Researcher: The target is Phage associated protein, with this sequence: METTYIVQAFDRQTVKGQSRLIPAAAMQFNRESDALRRVDRMAEQHAGVVAVAQEFDGDSGEMGKTTLLAQHGDVPEELLENF

The starting antibody Fv is: VH: QVQLVQSGAEVKKPGASVKVSCKAFGYTFTDHRIHWVRQAPGQGLEWVGWIKPDDGSTKYAQKFQGRVTMTRDTSISTAYMELSRLRSDDTAVYYCARFKDTFWPGARAVWGQGTMVTVSS VL: DIQMTQSPSSVSASVGDRVTIACRASQDILRYLNWYQQRPGKAPQLLIYAADKLRSGVPSRFSGSGSGTDFTLTINSLQPEDFATYYCQQGFSASPTFGGGTKLEIK

Modelled complex:
Amino acid sequence: METTYIVQAFDRQTVKGQSRLIPAAAMQFNRESDALRRVDRMAEQHAGVVAVAQEFDGDSGEMGKTTLLAQHGDVPEELLENF
Amino acid sequence: QVQLVQSGAEVKKPGASVKVSCKAFGYTFTDHRIHWVRQAPGQGLEWVGWIKPDDGSTKYAQKFQGRVTMTRDTSISTAYMELSRLRSDDTAVYYCARFKDTFWPGARAVWGQGTMVTVSS
Amino acid sequence: DIQMTQSPSSVSASVGDRVTIACRASQDILRYLNWYQQRPGKAPQLLIYAADKLRSGVPSRFSGSGSGTDFTLTINSLQPEDFATYYCQQGFSASPTFGGGTKLEIK
């Protein structure tokens, strides 16, 4: 089992007269520390940011456990309920 | 390789209960939720609920609240769905499934073969 | 719960035709919308996830589009194996829900 680290940002946009979060930049890292450092920088530039650790089998490509590492700002509540 | 295998067809009378099993192969059972979805003959897909095999927590669709119980046995990588107080409109194929996570790369979708449950007097 | 509305409920088409199936969510689900194909007597099979991403092994004649509340599955140049029922499903909330299905029949 190997682990990759994913950082997903969200921006606030008005869609049909409603303020909604939309997905923005997403980045992938080999090290947890790099992902967490990126969260800090992206949190200054986006409405919300979330980071997860994603386990996977390097041989088969089968995805394993997904773990929430960090969240900052406005993240869709429905996303957080999936953990 | 990655596979969900379900127990065989069941015939039940109204008022009885049924317990369907779903055994996981080829992946770490505790890493992913197991969803249950049913389909009445000629009808669409209807989500019943999920179980998290790692801690046993569950969520049920409102329609099934109070009649469905989902459990698991992590030692044999098996999830169970029990539906009680059966009635004729519970006649359906019941699927277990691992869903694709849509926010990130996540696990691939896997569906069991389905278990026909027939409820008749 | 997030309600998913599919249209049409059925469509008749010929091999080689282009077909478009619509799916609407009762609230914004960003792009976390899946499409399934189900052949008679079989379990559903994932075709498209995250609105527009094809599952490995799915032919390029299938495509998805949309975000927010309005989504579309398009099948270009229908093949005989494409006659099936198609479902959308939101994967946004912890309580996933399916559209009512679209039956694609041979003319």

Modeller: All structures and binding effects here are predicted from modelled interfaces, not measured.

Researcher: Numbering each chain sequentially, can you tell me whether light-chain R31->N improves affinity?

Modeller: No, predicted affinity is steady. In CDR-L1, the arginine rests against target P23, which asparagine only grazes. Meanwhile, light-chain L30 gains packing on target L21, and heavy-chain R33 gains a hydrogen bond to target N82. These small shifts may cancel out. The starting design remains the reference.

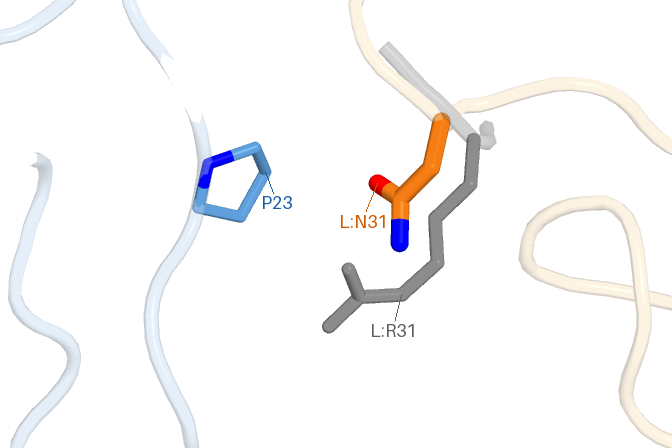
Light-chain R31->N beside target P23, with the old side chain gray, the new one orange and target residues blue. Dashes in these pictures mark polar contacts in a single prediction; some don't hold up in repeat predictions, and the text doesn't count them.

Researcher: Would the mutant with heavy-chain G106->R and light-chain A94->N bind less well than the reference?

Modeller: Yes, it is expected to bind less well, so neither is kept. In the reference, G106 in CDR-H3 brushes target Q54 and M63, while A94 in CDR-L3 lies against target E81. The mutant cannot be placed reliably, so its contacts offer no explanation.

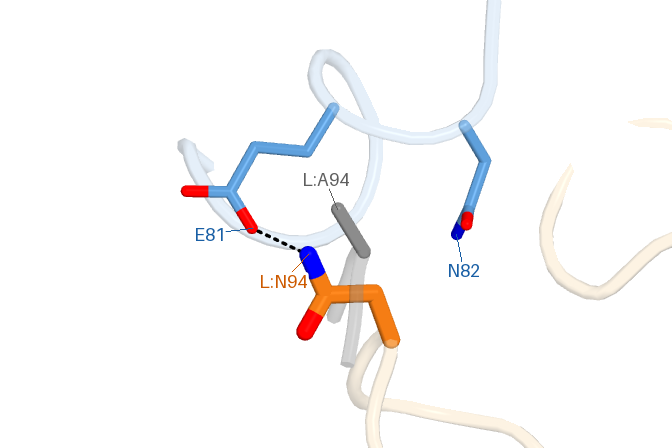
Light-chain A94->N with target E81 and N82.

Researcher: What's the likely effect of heavy-chain F103->Y with light-chain A94->Y?

Modeller: Likely a large loss in predicted binding. F103 in CDR-H3 makes a hydrophobic contact with target L79, and A94 sits against target E81. A hydroxyl may be costly to bury at the first site, or a ring hard to fit at the second, but the mutant's geometry is uncertain.

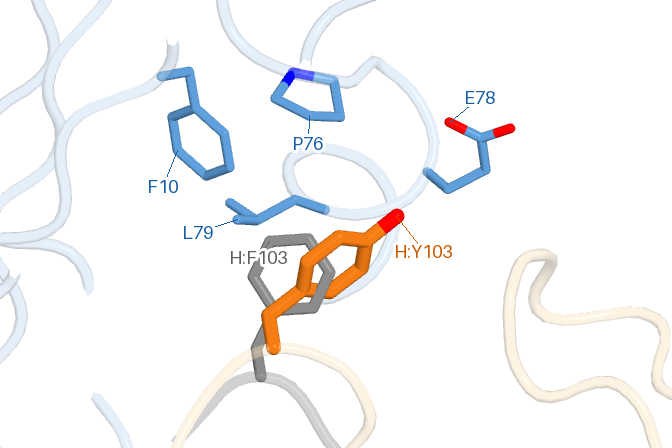
Heavy-chain F103->Y with target F10, P76, E78 and L79.

Researcher: Would heavy-chain G106->F make the binder better?

Modeller: Probably not; it looks far worse in the prediction. Glycine only skims target Q54 and M63, and no dependable pose emerges with phenylalanine. A rigid, nonpolar ring may suit this partly polar spot poorly, or it may disturb the loop.

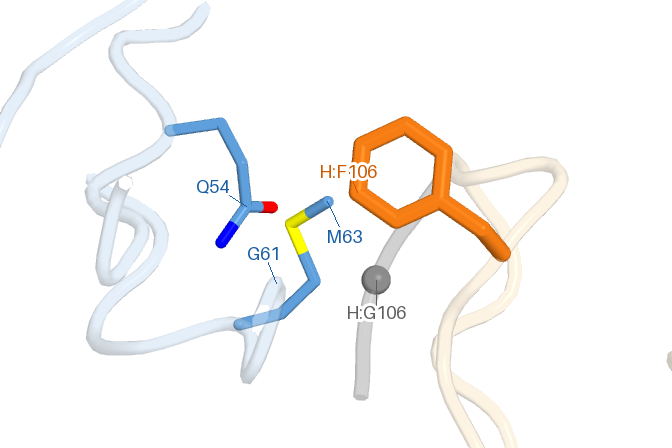
Heavy-chain G106->F laid onto the earlier design's pose, with target Q54, G61 and M63.

Researcher: Does the mutant with heavy-chain F103->E and light-chain D28->E bind more tightly than the reference?

Modeller: No, it is predicted to bind far less tightly. The first substitution puts a charge where a ring meets target L79. The second keeps the charge that pairs CDR-L1 with target R20 but lengthens its reach. Either could hurt, and there is no trustworthy pose to consult.

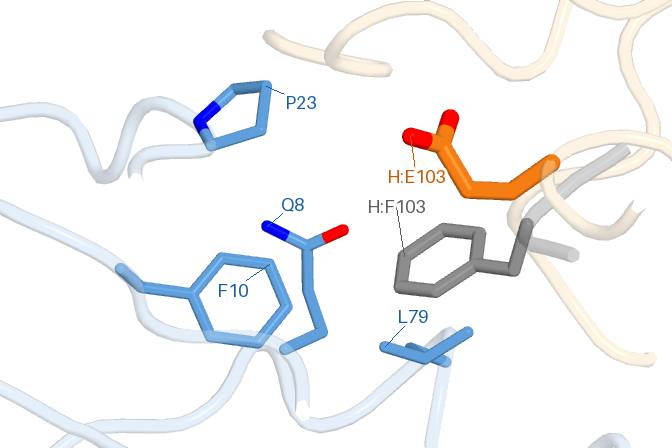
Heavy-chain F103->E with target Q8, F10, P23 and L79.

Researcher: Does affinity improve with heavy-chain G106->L and light-chain R31->F?

Modeller: No, computed affinity drops sharply. Both add hydrophobic side chains, one where glycine approaches target Q54 and M63, the other where arginine leans on target P23. How this mutant sits is unresolved, so the loss cannot be assigned to either.

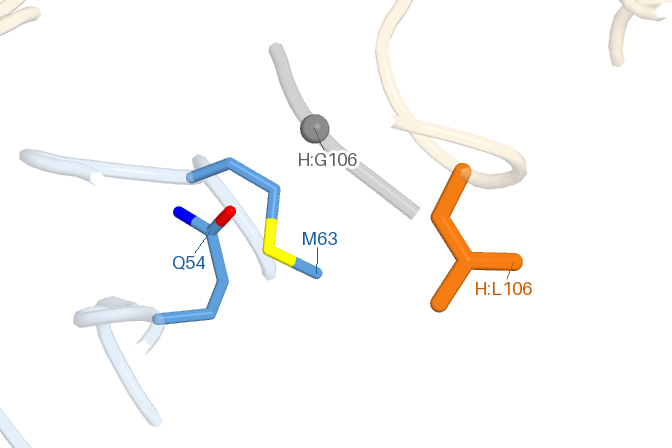
Heavy-chain G106->L laid onto the earlier design's pose, with target Q54 and M63.

Researcher: Would heavy-chain R33->G bind less well than the reference?

Modeller: Yes, less well by prediction. R33 in CDR-H1 hydrogen-bonds to the backbone of target E81 and N82 and rests against N82. The mutant's placement is uncertain, but glycine has no side chain to reach those groups, which plausibly loosens the hold on the target's C-terminal end.

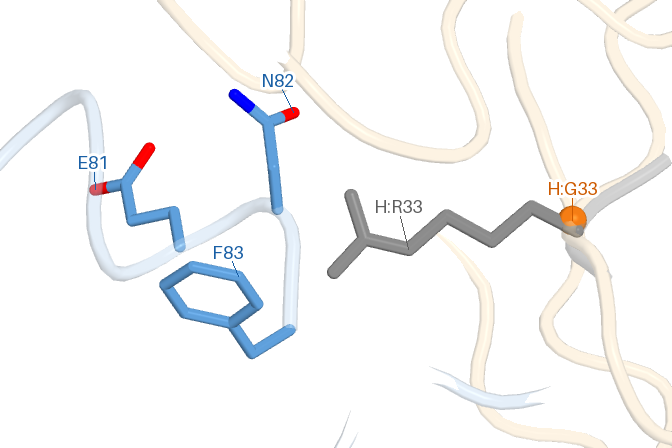
Heavy-chain R33->G with target E81, N82 and F83.

Researcher: What's the likely effect of heavy-chain G106->R with light-chain P96->R?

Modeller: Likely a large gain in predicted binding, and this mutant becomes the reference. In CDR-L3, P96 has no stable target contact, whereas R96 hydrogen-bonds to target N82. R106 only grazes target G61 and M63.

The surroundings shift too. Heavy-chain T102 gains a hydrogen bond to target N82, heavy-chain W104 reaches target T4, and heavy-chain H32 moves its packing from target G64 to M63. Heavy-chain P105 loses its packing against target I6, as does light-chain D28 against target R20. Better bonding around N82 may explain the gain, though neither substitution is isolated.

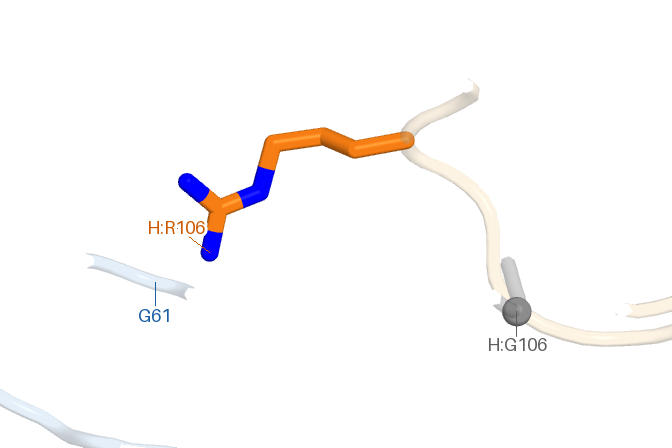
Heavy-chain G106->R beside target G61, with the old binder laid onto the new pose.

Researcher: Would light-chain A94->K with light-chain R96->H make the binder better?

Modeller: Probably not; the prediction is much worse. A94 now fits against target E81 and N82, and R96 bonds to N82. Histidine may be too short to preserve that bond, and lysine may crowd the site despite its complementary charge. Without a reliable pose, both are conjecture.

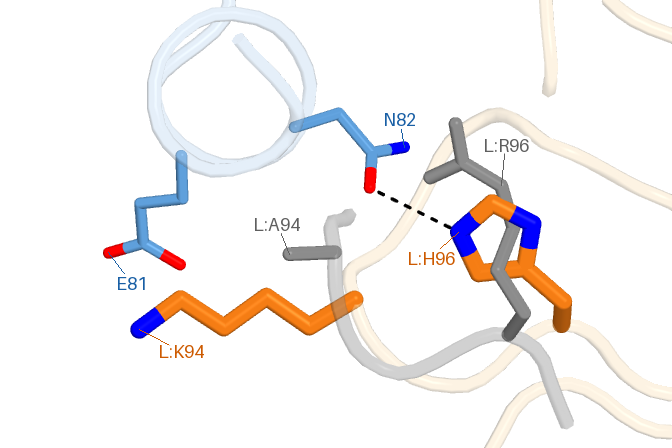
Light-chain A94->K and R96->H with target E81 and N82.

Researcher: Does the mutant with heavy-chain H32->M and light-chain R96->T bind more tightly than the reference?

Modeller: No, far less tightly as modelled. H32 in CDR-H1 lies against target M63 and hydrogen-bonds to its backbone. Methionine lacks histidine's polar ring, and threonine probably cannot reach target N82 as arginine does. Both sites may suffer, although the new contacts are unknown.

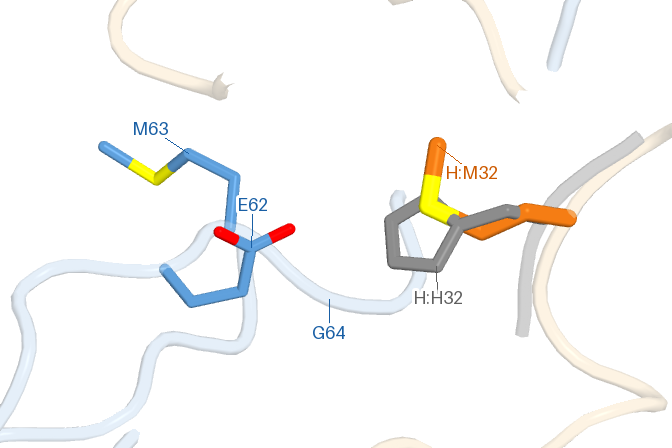
Heavy-chain H32->M with target E62, M63 and G64.

Researcher: Can you tell me whether light-chain R31->N with light-chain A94->N improves affinity?

Modeller: Yes, predicted affinity improves, and both join the reference. N31 keeps the contact with target P23. N94 still rests on target N82 and exchanges alanine's packing on E81 for a hydrogen bond to its backbone, a possible source of the gain. Earlier, R31->N is neutral alone and A94->N belongs to a losing pair, so their value appears to depend on the surrounding sequence.

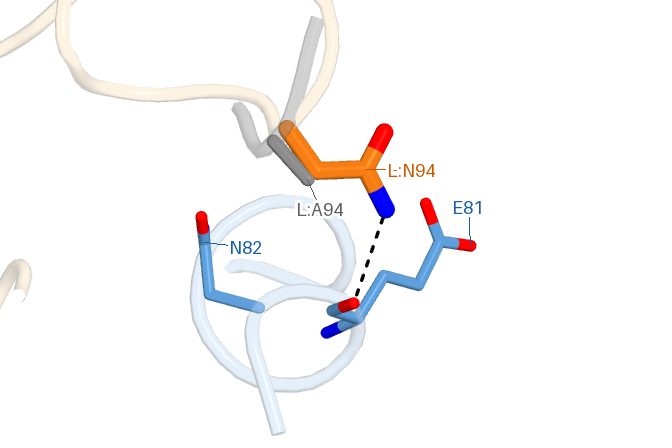
Light-chain A94->N with target E81 and N82.

Researcher: Would heavy-chain D31->K with light-chain Y32->R bind less well than the reference?

Modeller: Yes, it is predicted to bind far less well. D31 in CDR-H1 lies along target G64 and K65, bonding to the K65 backbone, while Y32 in CDR-L1 covers target P23 and L79. No clear pose emerges, but lysine could be repelled by K65, and arginine could be a poor cover for that hydrophobic patch.

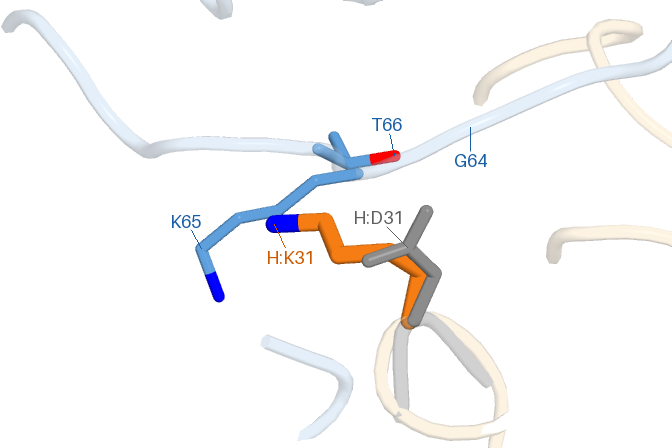
Heavy-chain D31->K laid onto the earlier design's pose, with target G64, K65 and T66.

Researcher: What's the likely effect of heavy-chain D54->T?

Modeller: Likely no real change in computed binding. Neither side chain at this CDR-H2 position touches the target consistently, which probably explains why removing the charge matters little. The reference keeps D54.

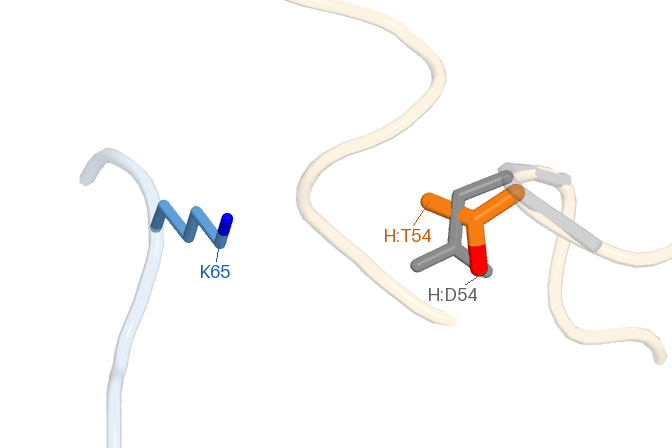
Heavy-chain D54->T with target K65.

Researcher: Would heavy-chain F103->L with light-chain N94->S make the binder better?

Modeller: Probably not; it is modelled as worse. F103 now spans target Q8, V50, V52 and F83, and leucine loses both valines. S94 contacts and hydrogen-bonds to target E81 but gives up asparagine's packing on N82. Elsewhere, heavy-chain K59 gains a salt bridge with target E81, while packing on target M63 and P76 thins. Poorer filling of the surface may outweigh the polar gains.

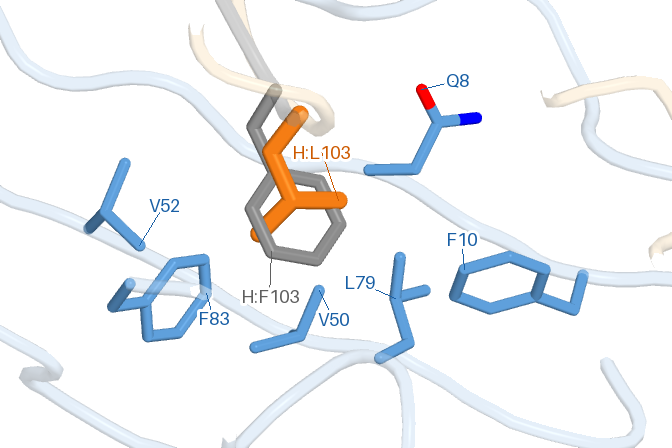
Heavy-chain F103->L with target Q8, F10, V50, V52, L79 and F83.

Researcher: Does heavy-chain W104->S bind more tightly than the reference?

Modeller: Yes, more tightly by prediction, and it becomes the reference. This CDR-H3 tryptophan contacts target T4, I6, Q54 and M63, whereas serine merely brushes the last two. However, neighbouring P105 now settles against target I6 and M63, and heavy-chain D31 no longer sits close to the like charge of target E55. Heavy-chain D101 does lose its packing on target M63. I infer that the large ring, for all its contacts, keeps the loop from seating well.

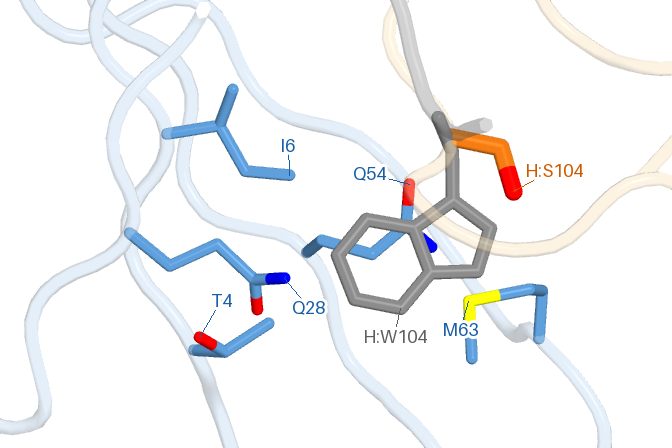
Heavy-chain W104->S with target T4, I6, Q28, Q54 and M63.

Researcher: Does affinity improve with heavy-chain D101->Y and light-chain N94->R?

Modeller: No, predicted affinity falls steeply. D101 in CDR-H3 lightly touches target T66, N82 and F83, and tyrosine finds no lasting contact. R94 forms a salt bridge with target E81 but loses the hydrogen bond to its backbone. The charge pair apparently cannot make up for that lost bond, a disturbed CDR-H3, or both.

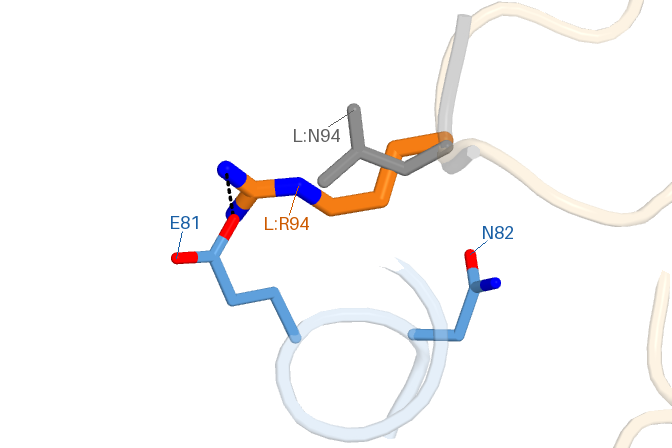
Light-chain N94->R with target E81 and N82.

Researcher: Would heavy-chain T102->F with light-chain S93->H bind less well than the reference?

Modeller: Yes, its expected binding is far weaker. T102 in CDR-H3 hydrogen-bonds to both the side chain and backbone of target N82. Phenylalanine retains the packing on target L79 and N82 but neither bond. In CDR-L3, H93 gains a hydrogen bond to target E81 but loses the one from its own backbone to N82. Heavy-chain F103 and P105 also slip off target L79 and I6, respectively. This again suggests that the bonds around N82 matter.

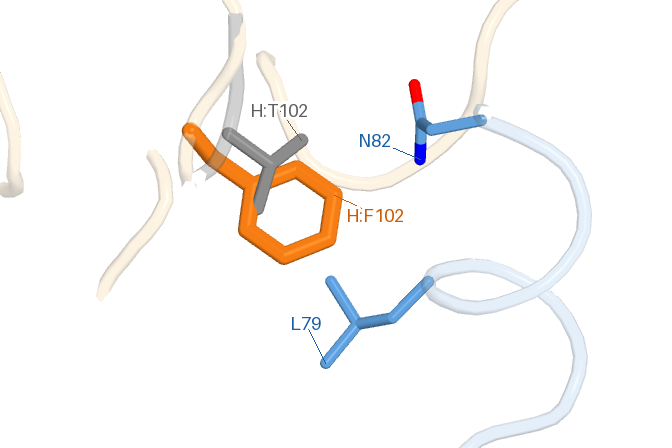
Heavy-chain T102->F with target L79 and N82.

Researcher: What's the likely effect of heavy-chain D31->Y with heavy-chain R98->F?

Modeller: Likely a loss in predicted binding. Y31 stays against target G64 and K65 but drops the hydrogen bond to the K65 backbone. Replacing framework R98 removes its salt bridge with target E62, and phenylalanine makes no stable contact in return. New contacts from heavy-chain K100 to target M63 and T66, and from heavy-chain F103 to target F10, seem insufficient to compensate.

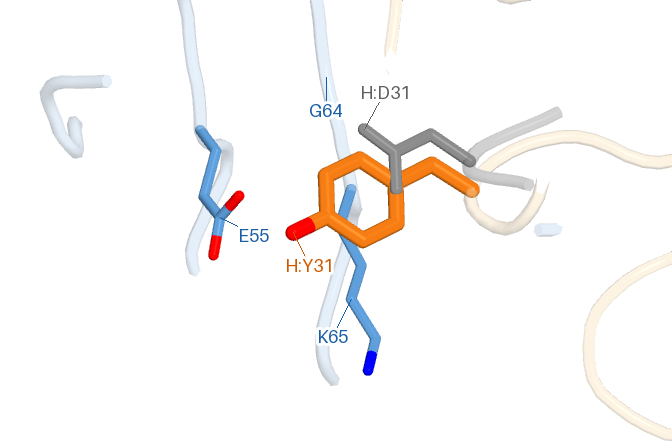
Heavy-chain D31->Y with target E55, G64 and K65.

Researcher: Which design ranks best overall?

Modeller: The one carrying heavy-chain W104->S and G106->R with light-chain R31->N, A94->N and P96->R. It is predicted to bind far better than the start, with a confidently modelled interface. Its sequence is: VH: QVQLVQSGAEVKKPGASVKVSCKAFGYTFTDHRIHWVRQAPGQGLEWVGWIKPDDGSTKYAQKFQGRVTMTRDTSISTAYMELSRLRSDDTAVYYCARFKDTFSPRARAVWGQGTMVTVSS VL: DIQMTQSPSSVSASVGDRVTIACRASQDILNYLNWYQQRPGKAPQLLIYAADKLRSGVPSRFSGSGSGTDFTLTINSLQPEDFATYYCQQGFSNSRTFGGGTKLEIK

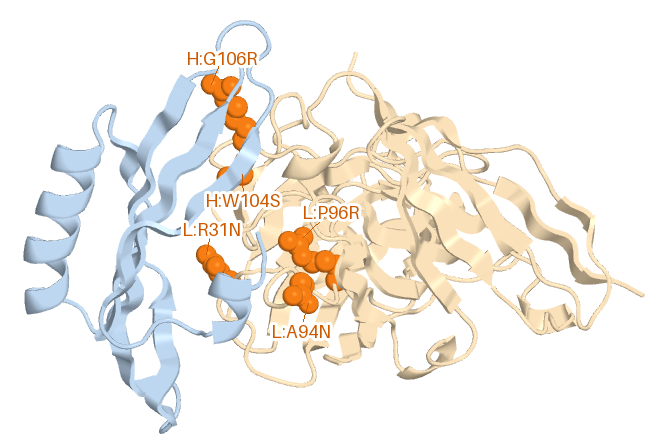
The final complex, with the target pale blue, the binder pale orange and side chains that differ from the start as orange spheres.

Researcher: What does this target want from a binder?

Modeller: The predictions favor hydrogen-bond partners around target E81, N82 and F83: heavy-chain R33 and T102, light-chain N94 and R96, and the CDR-L3 backbone. They also favor aromatic cover for the hydrophobic surface, with heavy-chain F103 on target V50, V52, L79 and F83, and light-chain Y32 and F92 around target L79.

Along target G61 to K65, the preferred design pairs heavy-chain R98 and R108 with the acidic E62 and bonds to the target backbone through heavy-chain D31, H32 and R106. A small residue at heavy-chain 104 appears to let P105 pack closely.

The predictions argue against glycine at heavy-chain 33 and phenylalanine at heavy-chain 106. Less directly, since the evidence comes from paired substitutions, they discourage replacing heavy-chain F103, shortening light-chain R96, or trading backbone hydrogen bonds for extra bulk or a salt bridge.